# Reshaping a minibinder against GlnK1

The target is the nitrogen regulatory protein GlnK1, a member of the PII family of signalling proteins. Its binding site combines a short helical stretch with several strands and loops, where nonpolar patches lie among charged side chains.

Target sequence: MKKVEAIIRPEKLEIVKKALSDAGYVGMTVSEVKGRGVQGGIVERYRGREYIVDLIPKVKIELVVKEEDVDNVIDIICENARTGNPGDGKIFVIPVERVVRVRTKEEGKEAL

Starting binder, 91 residues: GKDEFADAFADYAIANARNPKLPQQRLALALRWRVHVEQMEENFGQPVSADNPDLNLFDVMEAFLRHFGRFYPEFADELLRLYREFRRLLQ

At one end of the site, target P10, L13 and P57 offer nonpolar surface near the charges of E11, E32 and K34. At the other, the stretch from target I42 to L55 presents two tyrosines, Y46 and Y51. The binder's second helix spans both regions, while its third helix meets target I42, E44 and Y46.

All structures here are modelled, so every effect on binding is a prediction and has not been measured. Each trial makes one or more replacements in the best design so far and is judged against it.

## Trial 1: N43Q

With N43Q in helix 2, the design is far superior by the score. The asparagine only rests against target Y51. Glutamine, one methylene longer, keeps that contact and hydrogen-bonds to the backbone of target I52, while its own backbone bonds to target R49. The extra reach probably brings the amide to a partner, outweighing a lost contact between binder Q39 and target V53. Q43 is carried forward.

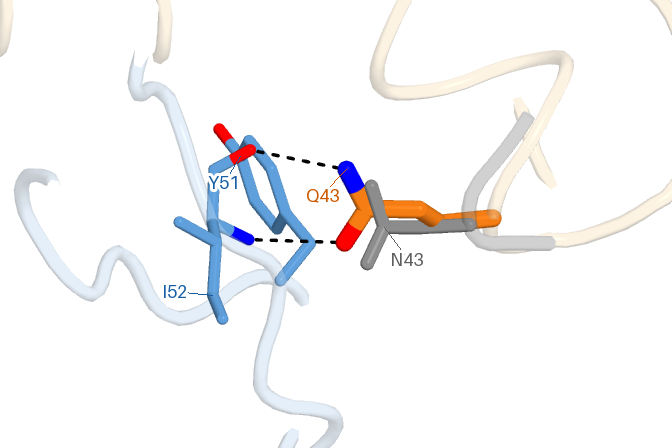
N43Q beside target Y51 and I52, with the old side chain in gray, the new one in orange and target residues in blue. Throughout, dashed lines are the polar contacts of just the one model drawn; the description keeps to bonds found in a majority of the models.

## Trial 2: Y72G

The loop replacement Y72G is inferior by the score. Tyrosine lies against target E11 and hydrogen-bonds to it, whereas glycine has no side chain and makes no lasting contact. Other contacts shift too, and binder R32 comes close to the like charge of target R9. The tyrosine may help position this end of the binder, and it stays.

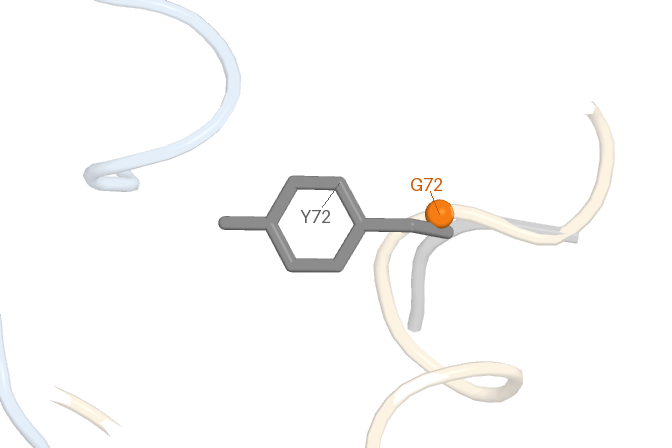
Y72G, with the old binder laid onto the new pose and no target residue near enough to draw.

## Trial 3: Q43W

Q43W gives a design that is inferior by the score. Tryptophan lies against target Y51 and I52 and bonds to the backbone of E50, but the hydrogen bonds to R49 and I52 disappear. Binder F44 also leaves target Y46. A larger surface apparently cannot replace glutamine's polar fit, so Q43 remains.

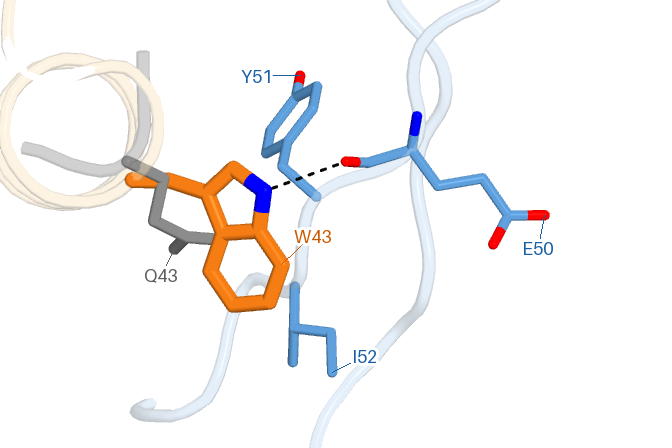
Q43W with target E50, Y51 and I52.

## Trial 4: R32H

R32H, in helix 2, is superior by the score. Both side chains sit against target P57, and the gains appear elsewhere: binder Q39 regains target V53, and binder F71 reaches target I56. A shorter, mostly neutral residue may let the helices settle, or ease repulsion near target R9. H32 is kept.

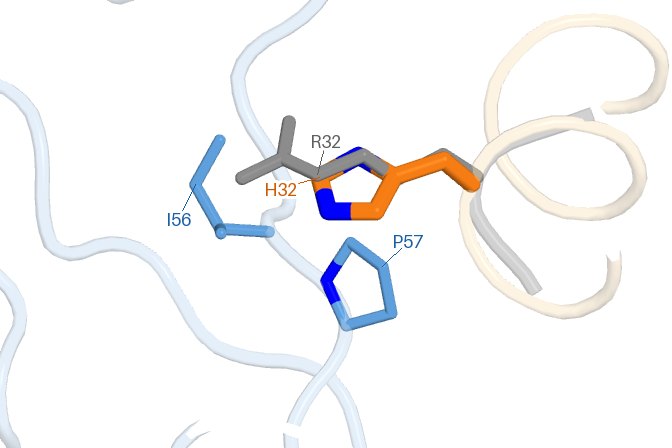
R32H with target I56 and P57.

## Trial 5: R70H

The score is essentially unchanged by R70H in helix 3. Arginine contacts target I42 and forms a salt bridge with E44, while histidine only grazes E44. This bridge seems to add little, perhaps because binder H67 already engages both residues. R70 stays.

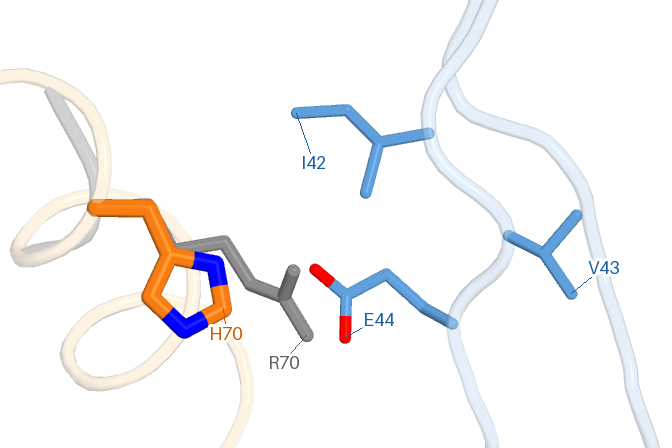
R70H with target I42, V43 and E44.

## Trial 6: L31I

L31I, in helix 2, is far inferior by the score. Leucine spans target P10, E32 and P57, but isoleucine reaches only P57. Despite some new contacts elsewhere, binder R34 loses its salt bridge to target E32, and binder V35 and Q39 stop packing against target L55. Isoleucine is leucine's isomer, branched nearer the backbone, so shape is the likely problem. L31 is retained.

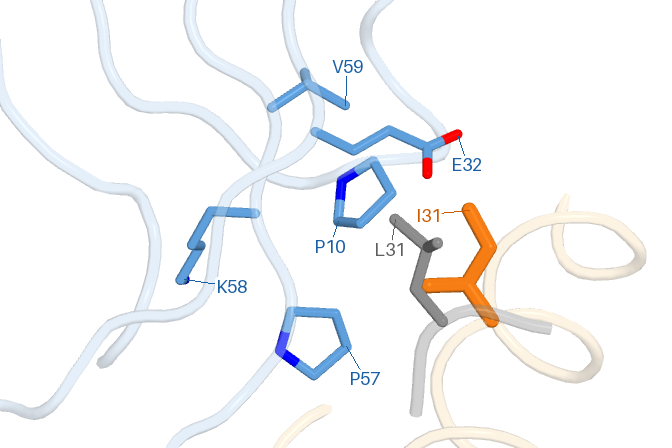
L31I among target P10, E32, P57, K58 and V59.

## Trial 7: M40I, F44L and N56D

Together, M40I and F44L in helix 2 and N56D in a loop are far inferior by the score. Isoleucine keeps methionine's contacts with target Y46 and Y51, and binder position 56 remains peripheral. Leucine at 44 gains a backbone bond to target R49 but loses Y46, as does binder A63, and binder Q43 gives up its own bond to R49. Poorer coverage of Y46 is a plausible cause, though no single replacement can be blamed. All three are dropped.

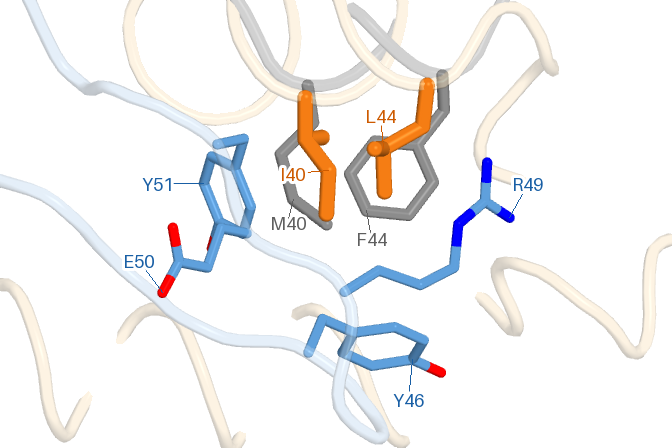
F44L and M40I with target Y46, R49, E50 and Y51.

## Trial 8: Q25R

Q25R, early in helix 2, scores about level with the best design so far. Either side chain leans on target E11. Although arginine offers the opposite charge, no salt bridge appears, and Q25 stays.

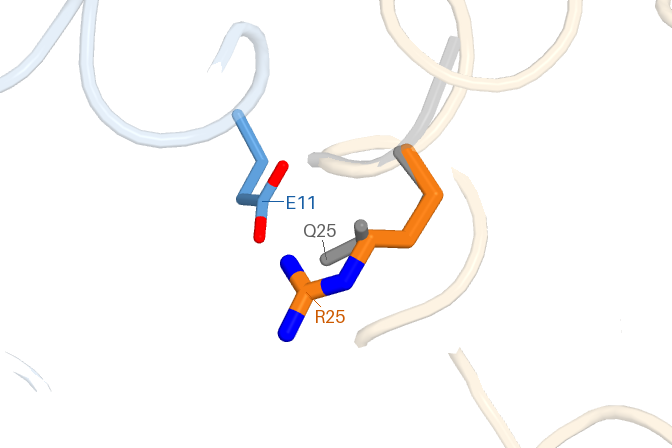
Q25R beside target E11.

## Trial 9: Y12R, H32R and M40I

The combination of Y12R in helix 1 with H32R and M40I in helix 2 is far inferior by the score. Beforehand, binder Y12 has no stable target contact, H32 meets target P57, and M40 lies against target Y46 and Y51. The variant cannot be placed reliably on the target, so contacts cannot explain the result. H32R undoes an earlier gain and M40I also appears in trial 7, but their shares are unknown. None is kept.

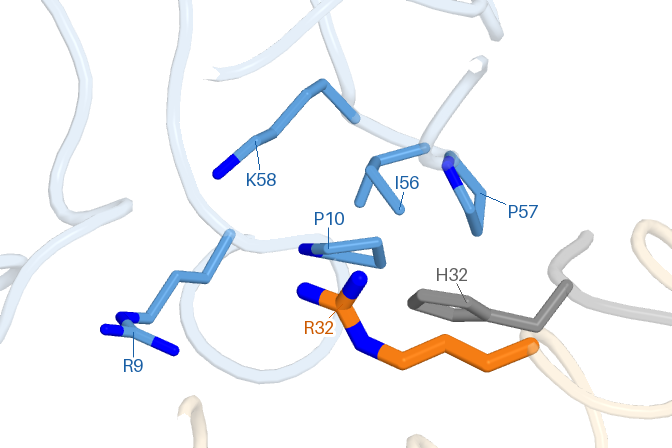
H32R with target R9, P10, I56, P57 and K58.

## Trial 10: Q25M, A30R and Y83H

A design with Q25M and A30R in helix 2 and Y83H in helix 4 is superior by the score. Methionine rests on target E11 as glutamine does, and positions 30 and 83 make no lasting target contact before or after. The new contacts arise in a loop, where the backbone of binder D54 hydrogen-bonds to target Y46 and R47. The benefit may therefore be indirect, and it cannot be assigned to one replacement. All three are carried forward.

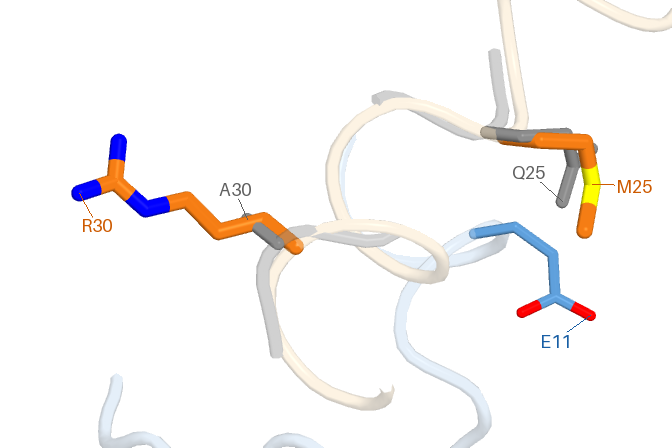
Q25M and A30R, shown with target E11.

## Trial 11: D7E

D7E, in helix 1, makes no appreciable difference to the score. Neither residue steadily touches the target, and the charge is the same, which fits a neutral outcome. D7 remains.

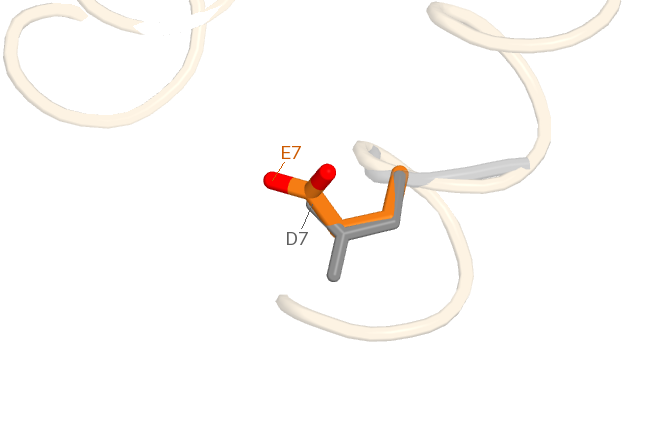
D7E, with no target residue close enough to show.

## Trial 12: A28N, L31H and F44Y

By the score, the helix 2 trio A28N, L31H and F44Y is far inferior. Asparagine adds a hydrogen bond to target E11, which alanine merely brushes. Tyrosine keeps phenylalanine's packing and bonds to the backbone of target Y46 and R49. Histidine at 31, however, holds only target P57; binder L27 leaves target P10 and L13, and binder R34 loses its salt bridge. The resemblance to L31I points toward L31H, without isolating it. The added hydrogen bonds do not rescue the design, and it is set aside.

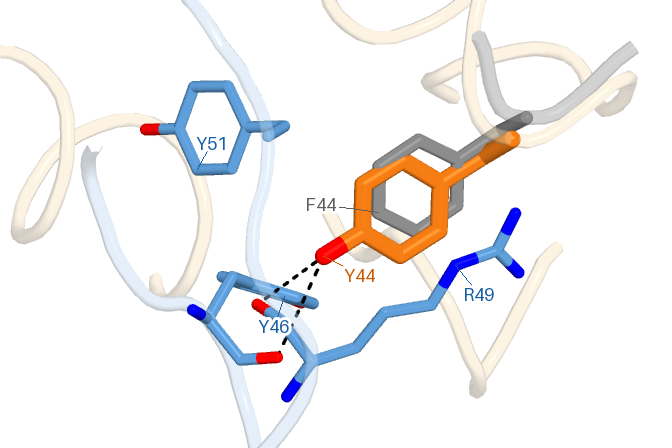
F44Y with target Y46, R49 and Y51.

## Trial 13: L55M

With L55M in a binder loop, the score stays about the same. Leucine sits against target Y46, which methionine hardly reaches, while binder D54 gains a salt bridge to target R47. The two changes may cancel, or both may be minor. The binder keeps L55.

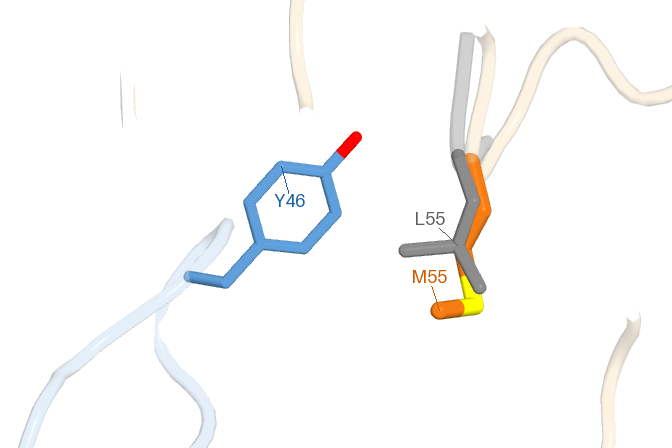
Binder L55M beside target Y46.

## Trial 14: L31F

L31F is inferior by the score. Phenylalanine keeps leucine's contacts with target P10, E32 and P57 and adds V59, but binder Q39 no longer packs against target L55. The ring may be bulky enough to disturb the helix further along. Its retained reach could explain why the penalty is smaller than for isoleucine. L31 stays.

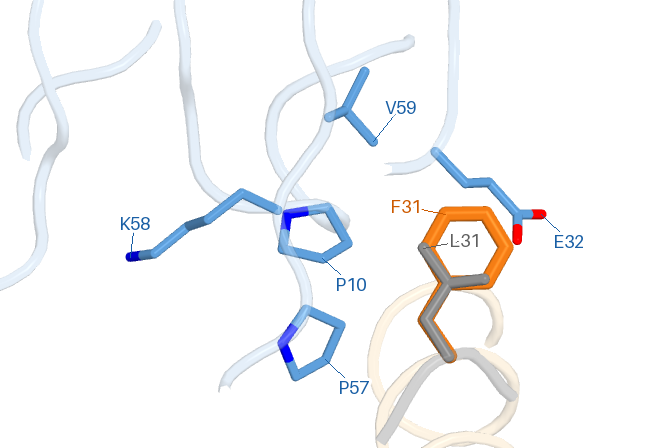
L31F among target P10, E32, P57, K58 and V59.

## Trial 15: R34K

R34K, in helix 2, is neither superior nor inferior by the score. Arginine forms a salt bridge with target E32, whereas lysine finds no steady partner. This suggests that losing the same bridge is not the main cause of the large drops in trials 6 and 12. R34 is retained.

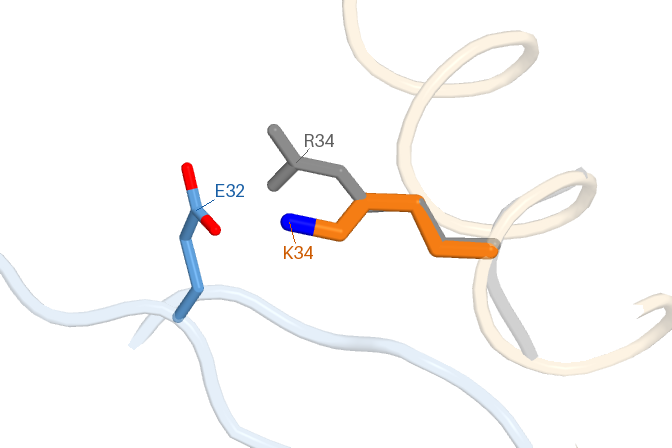
R34K beside target E32.

## Trial 16: F71Y

F71Y, in helix 3, leaves the score much as it is. Both rings lie against target I42 and I56, and the added hydroxyl gains no hydrogen bond to the target. F71 remains.

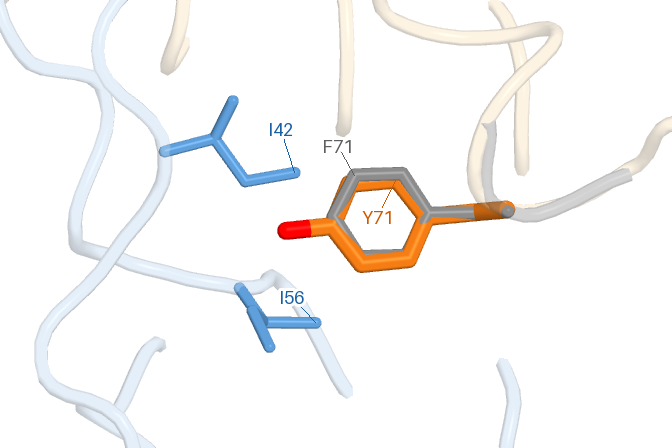
F71Y with target I42 and I56.

## The final design

The overall best is the design from trial 10, carrying Q25M, A30R, R32H, N43Q and Y83H. It is far superior to the start by the score, and its interface is predicted with confidence.

Final sequence: GKDEFADAFADYAIANARNPKLPQMRLALRLHWRVHVEQMEEQFGQPVSADNPDLNLFDVMEAFLRHFGRFYPEFADELLRLHREFRRLLQ

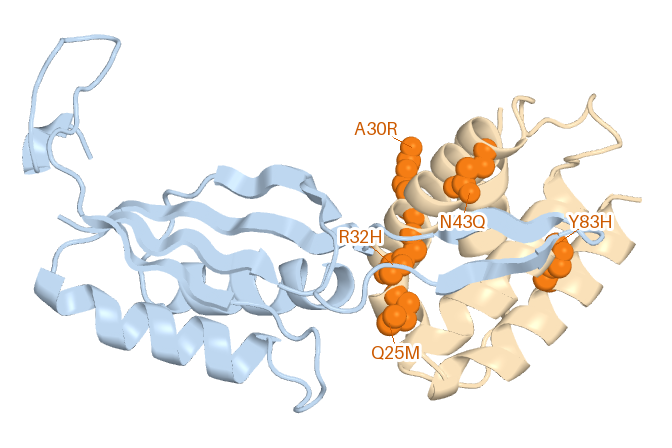
The whole final complex, with the target in pale blue, the binder in pale orange and side chains that differ from the start as orange spheres.

## What GlnK1 wants from a binder

The predictions favor a helix that fits both ends of the site. At binder position 31 they prefer leucine, spanning target P10, E32 and P57, over β-branched isoleucine or bulkier phenylalanine. Next to it, histidine is preferred to arginine at 32. At 43 they favor glutamine, whose amide reaches the target backbone, over shorter asparagine or larger tryptophan. Beyond the helix, binder Y72 against target E11 is favored over glycine.

Binder M40 and F44 cover target Y46 and Y51 and seem worth preserving, although they change only in combined trials. Binder L27, V35, H36, E38, Q39 and H67 supply further packing and polar contacts in the model, but their importance is untested.

There is more latitude at binder positions 25, 34, 55, 70 and 71, and the salt bridge from either R34 or R70 can be lost at little predicted cost. Overall, the predictions favor well-fitted nonpolar side chains against the target's prolines and tyrosines, supported by hydrogen bonds to its backbone, and they argue against giving up that packing to gain polar contacts.